# Self-Study: What Makes a Binder Better Against PBDC1?

The target is a PBDC1 homolog from Candida, and the binder is a 70-residue minibinder with three helices.

Target sequence: MSEFIVGGQAIDPEKAENMEEIEMQFAVKAVHQAETYWSLLEKVPGSQLRLTKYDDDIFSKLLLDFPEFKEKSAAASINEDEMKSSQGKAKWRSFIESFSDIEEFNFGTLLRLKADQEYGQDTTMFAVRMQFYAIEIARNRYGLNDWIYESAKKNAEK
Starting design: MKRLFLLLARILIKRLESIPPEDLDFFDMIELRYAYRVFVELEKQGDEDSRKAYRQAKEALEKVERKLNQ

A model of the two together, with the target as the first chain:
Amino acid sequence: MSEFIVGGQAIDPEKAENMEEIEMQFAVKAVHQAETYWSLLEKVPGSQLRLTKYDDDIFSKLLLDFPEFKEKSAAASINEDEMKSSQGKAKWRSFIESFSDIEEFNFGTLLRLKADQEYGQDTTMFAVRMQFYAIEIARNRYGLNDWIYESAKKNAEK
Amino acid sequence: MKRLFLLLARILIKRLESIPPEDLDFFDMIELRYAYRVFVELEKQGDEDSRKAYRQAKEALEKVERKLNQ
Repeated sequence: MSEFIVGGQAIDPEKAENMEEIEMQFAVKAVHQAETYWSLLEKVPGSQLRLTKYDDDIFSKLLLDFPEFKEKSAAASINEDEMKSSQGKAKWRSFIESFSDIEEFNFGTLLRLKADQEYGQDTTMFAVRMQFYAIEIARNRYGLNDWIYESAKKNAEK
Repeated sequence: MKRLFLLLARILIKRLESIPPEDLDFFDMIELRYAYRVFVELEKQGDEDSRKAYRQAKEALEKVERKLNQ
């Protein structure tokens, strides 16, 4: 018996082959999403970006569920251990599921732990899409990502 | 694409080592789902970085399977 759990389901070998192909596309899409987002931040100041048509609702809910995000320092540096604590997981799951109508709300993506750092081995965590939206919308509204645009502009002037 | 893909792989391999043996939660299931996808993709690559990540992912997945069978 060689059953694997994928998405919380036991796998039929025939279904596993089809799911494997579909699921491989999702992993590539997570990387592509992170690359696309970074490219956008290089082209437009983050403070001028909208990430979804629900950005206001997402940001309002973030501040309601996680009042510490009223301070930009909470968005600037994410404490991974707190997010993955028992309490953190419960609060983030509730937040994520309140946006279940948003397409791909529970997909995986890459999140930088600190707004002043690039994606890298010690600077990045795997996150759920709605966590990414909440945190990156806050970072953008607080101007914490604008340095990416300014850095790209300086490099292009060389 | 390749560098961020290897980054994703390394992050998920490390997370596999932290997955509890019982009662996979909402986040564990998503992480395991993506870790398995990455494992399959790594198997197809031929470069040394991908082969190293593949071996690490295989070892991590086998540990998870043993814990789930306890």

The structures and the changes in binding are computed, not measured: they reflect how a structure prediction model judges each variant's interface.

The target site joins two helical stretches, roughly Glu20 to Glu35 and Glu80 to Ile96, to strands carrying Leu110 and Thr124 to Val128. Phe126 lies near its middle, with nonpolar residues such as Val31 close by. Charged residues ring the site: Glu20, Glu23 and Glu35 on one side, Lys84, Lys89 and Arg93 on the other. The binder covers it mainly with helices 1 and 2. In each question below, the template is the best design so far.

## 1. Arg10 to Ala

Q: Arg10 sits on helix 1 of the binder. What happens when this long, charged side chain is cut back to Ala?

A: Predicted binding is unchanged, and the template stays as it is. Arg10 only grazes the target's Gln121, and Ala10 has no steady contact. Little was there to lose, which probably explains the result.

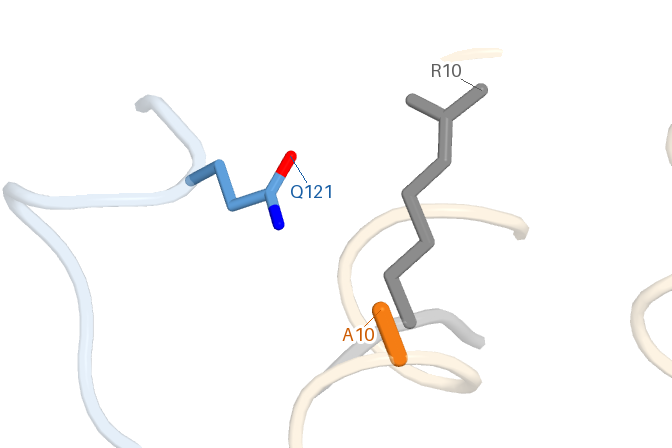
Arg10 to Ala on the binder, with the old side chain in gray, the new one in orange and the target's Gln121 in blue. Only one of the repeated predictions is pictured each time, with dashes for its possible hydrogen bonds; a bond that most other predictions lack is treated as absent in the text.

## 2. Ile30 to Asn

Q: Ile30 is on helix 2. How does the design fare when polar Asn replaces it?

A: The substitution is predicted to be severely damaging, so Ile30 stays. In the template, Ile30 rests against the target's Phe126. With Asn30 the model no longer places the binder reliably, so new contacts cannot be read. A likely reason is that a polar side chain is a poor partner for an aromatic ring.

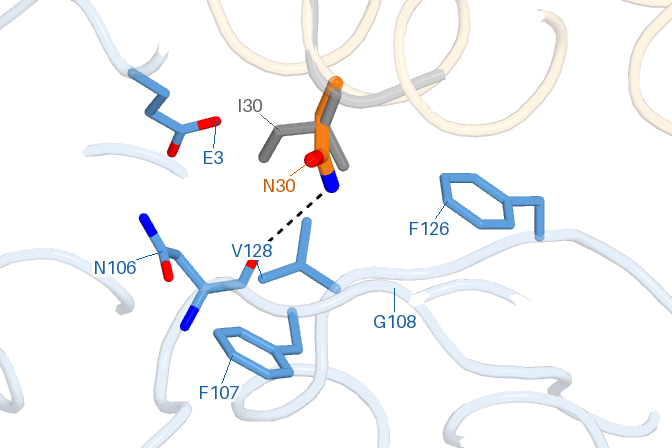
Ile30 to Asn on the binder, near the target's Phe126, Val128 and Gly108.

## 3. Leu8 to Lys, Glu41 to Ile, Glu65 to Tyr

Q: These substitutions fall on helices 1, 2 and 3 in turn. What is their joint effect?

A: Predicted binding is greatly reduced, and none is kept. Leu8 touches the target's Val31, Leu110 and Phe126, Glu65 touches Phe4, and Glu41 only skims Met24. The variant has no dependable modelled pose. Putting a charged Lys among nonpolar residues may contribute, but the three changes cannot be separated.

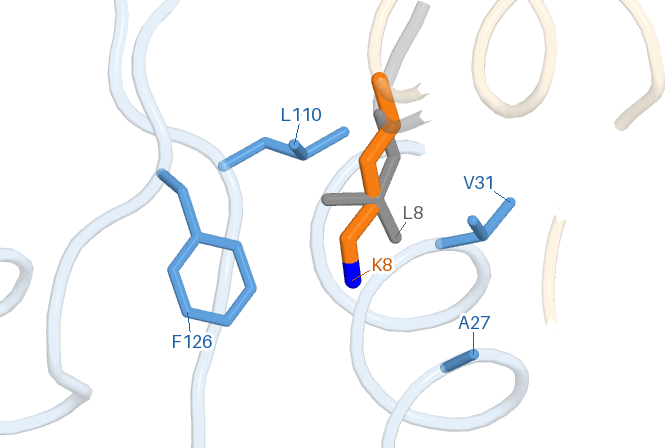
Leu8 to Lys on the binder, with the target's Ala27, Val31, Leu110 and Phe126.

## 4. Leu12 to Ile

Q: Leu12 is on helix 1. Does it matter if Ile, equally nonpolar and the same size, takes its place?

A: It does: this is predicted to be heavily damaging, and Leu12 remains. Leu12 lies against the target's Phe126, while the Ile12 variant has no trustworthy modelled placement. Size and polarity are matched, so the contacts do not explain so large a drop.

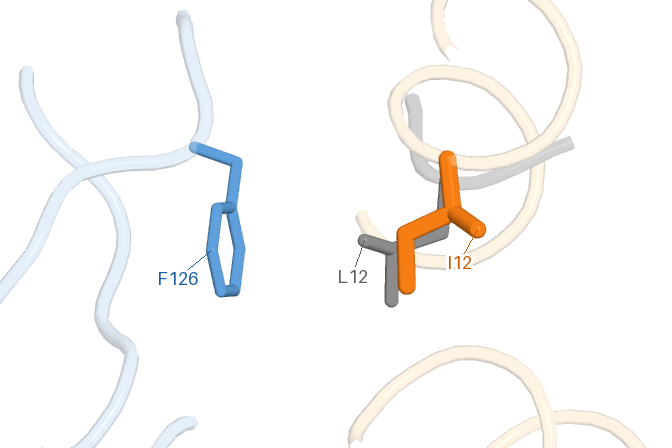
Leu12 to Ile on the binder, beside the target's Phe126.

## 5. Pro21 to Val

Q: Pro21 lies in the loop between helices 1 and 2. What does Val do there?

A: The change is predicted to be advantageous, and Val21 joins the template. Neither side chain has a steady contact with the target, so the interface offers no explanation for the gain.

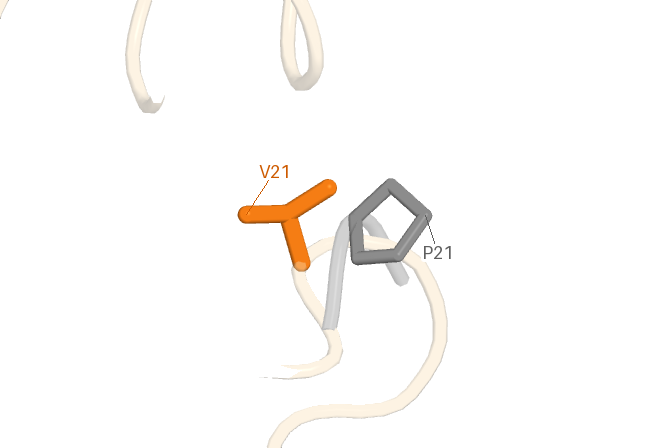
Pro21 to Val in the binder's loop, with no target residue close enough to be drawn.

## 6. Arg37 to Tyr

Q: Arg37 is on helix 2, near the target's acidic edge. What follows when its positive charge gives way to an aromatic ring?

A: Predicted binding is greatly improved, and Tyr37 is carried forward. The Arg37 side chain hydrogen-bonds to the backbone of the target's Glu23 and touches Glu23 and Phe26. Tyr37 gives up that bond but keeps both contacts, and the binder's Phe5 gains Ala27. An aromatic side chain probably suits Phe26 better than a charged one.

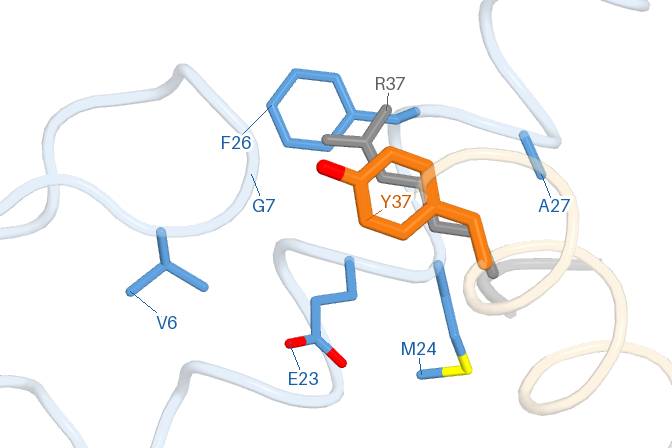
Arg37 to Tyr on the binder, with the target's Glu23, Met24, Phe26 and Ala27.

## 7. Phe26 to Trp, Glu41 to Tyr

Q: Both positions are on helix 2, well apart. What do two larger aromatic side chains do?

A: Together they are predicted to be advantageous, and both enter the template. Trp26 keeps Phe26's contacts with the target's Arg93 and Ile96 and adds Lys89. Tyr41 keeps Val28 and adds Met24. Nearby, Glu31 gains a salt bridge with Lys84, while Phe27 loses Trp92 and Arg93. The extra aromatic surface may help, though the pair does not show which substitution matters more.

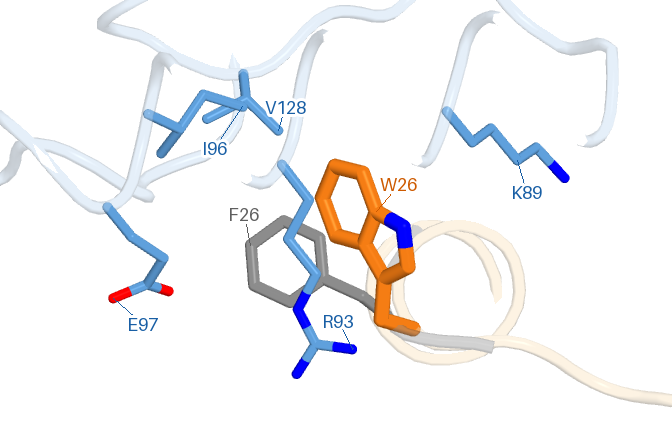
Phe26 to Trp on the binder, with the target's Lys89, Arg93 and Ile96.

## 8. Met1 to Leu, Leu12 to Ala

Q: One substitution is at the binder's first residue, the other on helix 1. How does the pair score?

A: Predicted binding is reduced, and the template is kept. Leu1 retains Val31, Glu35 and the hydrogen bond from its backbone to Glu35, but loses His32. Ala12 loses the target's Phe126, as does the neighboring Leu8. The small Ala probably leaves Phe126 less well covered, although Leu1 cannot be excluded as a cause.

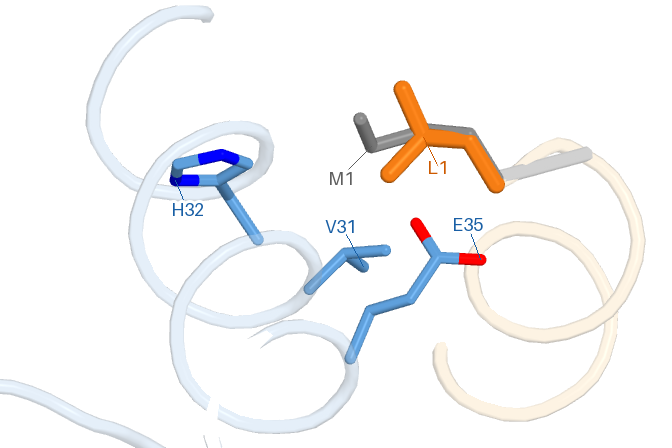
Met1 to Leu on the binder, with the target's Val31, His32 and Glu35.

## 9. Met1 to Arg, Tyr41 to Phe

Q: Here the first residue becomes charged, and Tyr41 on helix 2 loses its hydroxyl. What is the result?

A: Predicted binding is unchanged, so neither is adopted. Arg1 drops the side-chain contacts with Val31 and His32 but keeps its backbone hydrogen bond to Glu35. Phe41 holds the same target residues as Tyr41, Met24 and Val28, which suggests that the ring matters more there than the hydroxyl.

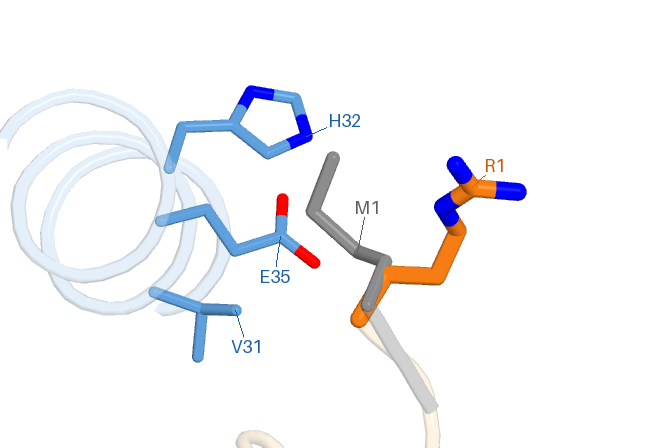
Met1 to Arg on the binder, with the target's Val31, His32 and Glu35.

## 10. Tyr34 to Met

Q: Tyr34 is in the middle of helix 2. Can flexible, nonpolar Met stand in for it?

A: No; the substitution is predicted to be severely damaging, and Tyr34 stays. The Tyr34 side chain hydrogen-bonds to the backbone of the target's Gly108 and touches Gly108, Phe26 and Phe126. Met34 still reaches both Phe residues and adds Ala27, but loses Gly108 altogether. Met's side chain cannot replace that hydrogen bond, a likely reason for the drop.

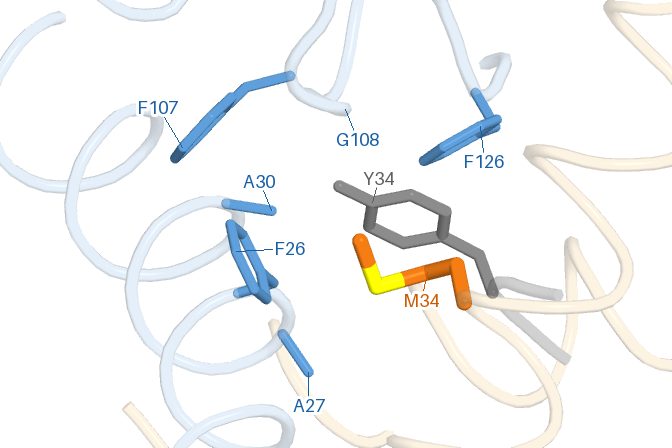
Tyr34 to Met on the binder, with the target's Phe26, Gly108 and Phe126.

## 11. Leu4 to Tyr, Ile11 to Met, Asp28 to Gln

Q: Two substitutions are on helix 1, and the third removes a negative charge from helix 2. How do they fare together?

A: Predicted binding falls sharply, and the template stands. Tyr4 keeps all of Leu4's contacts (Val31, Ala34, Glu35 and Tyr119), and Met11 keeps Thr124 and adds Met125. Asp28, however, forms a salt bridge with the target's Lys89, and Gln28 has no steady contact. Losing that charge pairing is a plausible cause, but the trio does not isolate it.

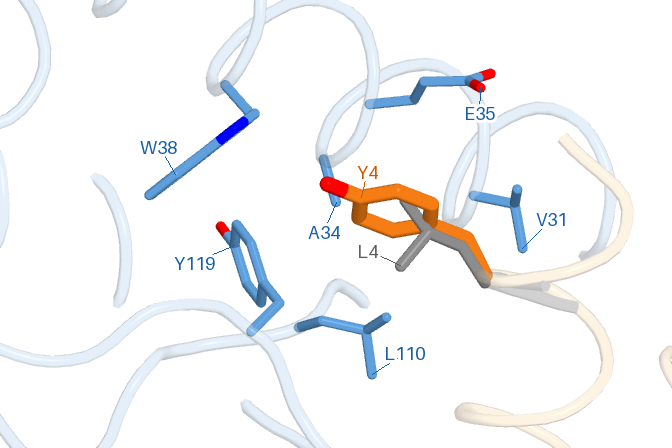
Leu4 to Tyr on the binder, with the target's Val31, Ala34, Glu35 and Tyr119.

## 12. Leu4 to Phe, Phe27 to Leu

Q: An aromatic side chain arrives on helix 1 while another leaves helix 2. Does the exchange pay?

A: The pair is predicted to be tolerated, with no gain, so the template does not change. Phe4 touches the same four target residues as Leu4. Leu27 keeps Lys89 and Val128 and picks up Arg93, but gives up Lys84 and Phe126. Both positions stay nonpolar, which may be why little changes.

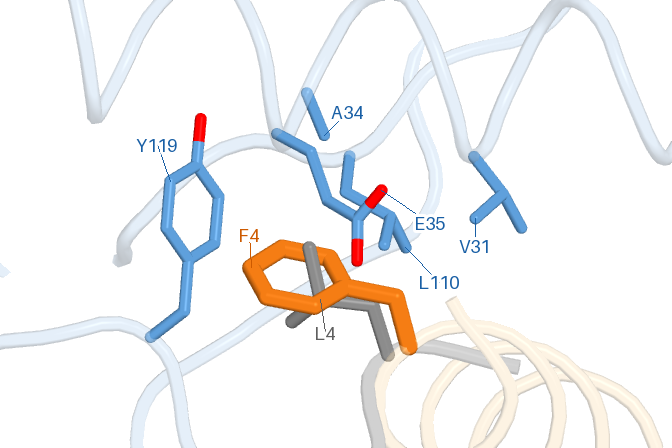
Leu4 to Phe on the binder, with the target's Val31, Ala34, Glu35 and Tyr119.

## 13. Leu12 to Phe

Q: Position 12 on helix 1 returns, this time with a larger aromatic ring. What happens?

A: Predicted binding is greatly reduced, and Leu12 stays. Phe12 still touches the target's Phe126, but its neighbors lose ground: Leu4 loses Ala34, and Leu8 loses Val31 and Leu110. The added bulk may be disturbing the helix's fit.

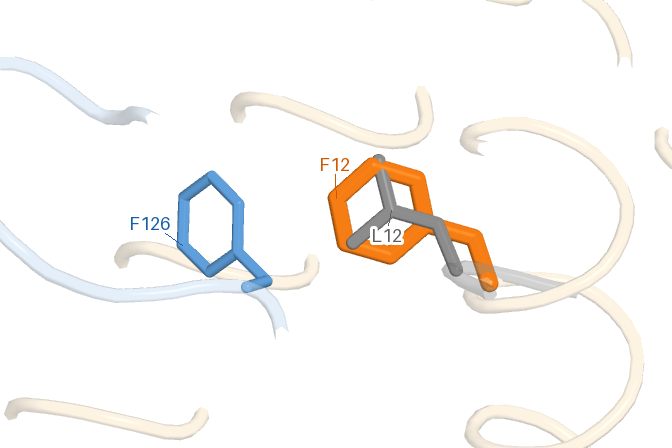
Leu12 to Phe on the binder, beside the target's Phe126.

## 14. Glu31 to Leu, Tyr36 to Trp

Q: Both substitutions are on helix 2, and one removes a negative charge. What is their combined effect?

A: Predicted binding is unchanged, and neither is taken up. Leu31 loses the salt bridge with the target's Lys84 but still touches Phe126. Trp36 trades Tyr36's contact with Glu23 for a hydrogen bond to it, and also reaches Phe4. These gains and losses may offset each other.

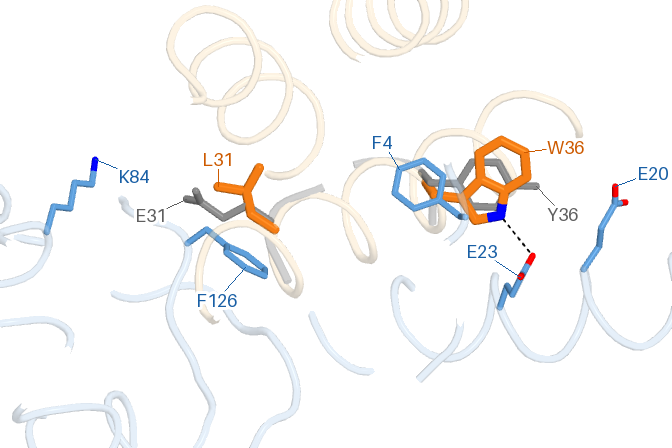
Tyr36 to Trp and Glu31 to Leu on the binder, with the target's Phe4, Glu23, Lys84 and Phe126.

## 15. Met1 to Gln, Phe5 to Trp, Ile11 to Val

Q: These lie at the start of the binder and along helix 1. Do they shift the balance?

A: The trio is predicted to be tolerated, without benefit, and the template stays. Gln1 has only fleeting contact with Val31 and Glu35. Trp5 keeps Phe5's contacts with Ala27, Val28 and Val31, and Val11 keeps Thr124 while adding Met125 and Phe126. The two helix positions remain nonpolar, which fits the small effect.

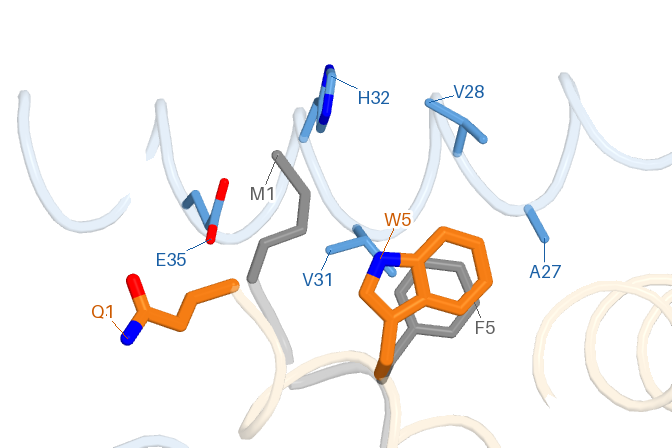
Phe5 to Trp and Met1 to Gln on the binder, with the target's Ala27, Val28, Val31 and Glu35.

## 16. Leu4 to Pro, Leu7 to Ile, Val40 to Ile

Q: Two substitutions fall near the start of helix 1 and one on helix 2. What do they do as a set?

A: Predicted binding is improved, and all three join the template. Pro4 keeps only Val31 of Leu4's four contacts, while Met1 now reaches Ala34 and Tyr119. Ile7 swaps Tyr119 and Thr124 for Gln121, keeping Gly120. Ile40 keeps Glu20 and adds Glu23 and Met24. Its slightly larger nonpolar side chain may help, but the set gives no single substitution the credit.

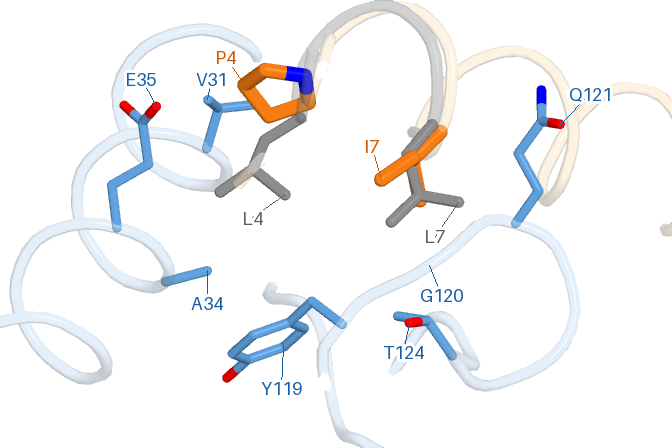
Leu7 to Ile and Leu4 to Pro on the binder, with the target's Val31, Tyr119, Gly120 and Gln121.

## 17. Trp26 to Tyr, Ile30 to Val

Q: Both helix 2 side chains become smaller but keep their general character. Is anything lost?

A: Predicted binding is unchanged, and the template is retained. Tyr26 keeps Arg93 but loses Lys89 and Ile96, while Val30 still touches Phe126. Phe27 gains Trp92, Arg93 and Ile96 as it loses Lys84 and Phe126, which may compensate.

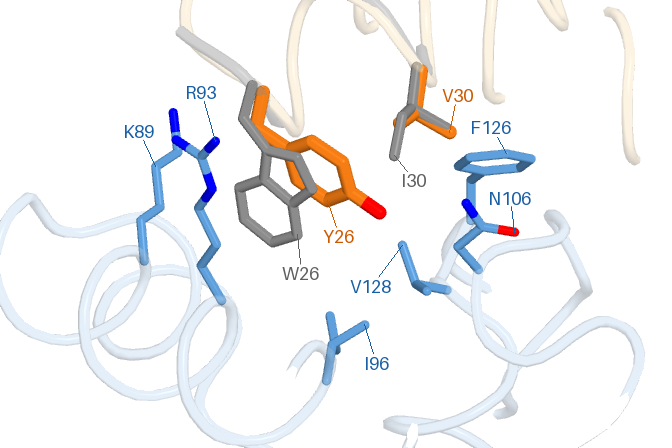
Trp26 to Tyr and Ile30 to Val on the binder, with the target's Lys89, Arg93, Ile96 and Phe126.

## The final design

The best design carries Pro4, Ile7, Val21, Trp26, Tyr37, Ile40 and Tyr41. Its predicted binding is far better than the starting design's, and its interface is modelled with confidence.

Final design: MKRPFLILARILIKRLESIPVEDLDWFDMIELRYAYYVFIYLEKQGDEDSRKAYRQAKEALEKVERKLNQ

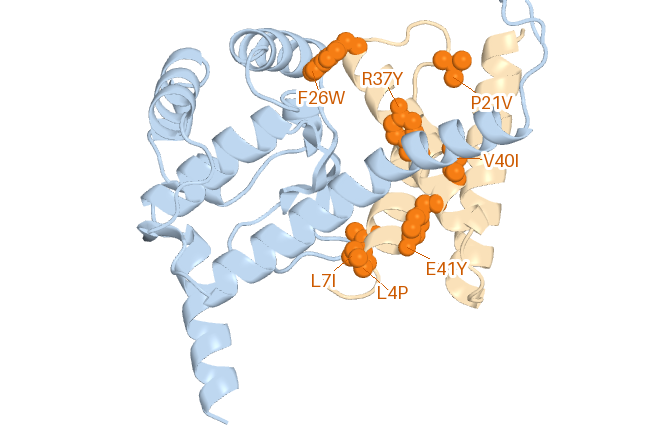
The whole final complex, with the target in pale blue, the binder in pale orange and the side chains that differ from the start as orange spheres.

## What this target wants from a binder

The predictions favor a nonpolar center around the target's Phe126. Position 12 is the strictest: Leu is preferred, Ile and Phe are each heavily damaging alone, and Ala accompanies a loss. Position 30 should be nonpolar, since Asn fails badly while Val is tolerated in a pair. Leu8 is best left nonpolar too, though Lys was tested there only in a group.

Position 34 wants Tyr, which combines a ring with a hydrogen bond to Gly108's backbone. Tyr is also clearly favored over Arg at position 37, beside Phe26 and Glu23. Aromatic side chains look suitable at 26 and 41, and Ile at 40, but that support comes from combined substitutions.

Toward Lys84 and Lys89, negative charge is a sensible choice. Keeping Asp28 is prudent, though its loss was seen only within a group; Glu31 seems more replaceable. Positions 1 and 10 look permissive. What to avoid is a polar side chain against Phe126, or a change of shape at position 12. Val21 is a reminder that a predicted gain can come from outside the interface, for reasons the contacts do not show.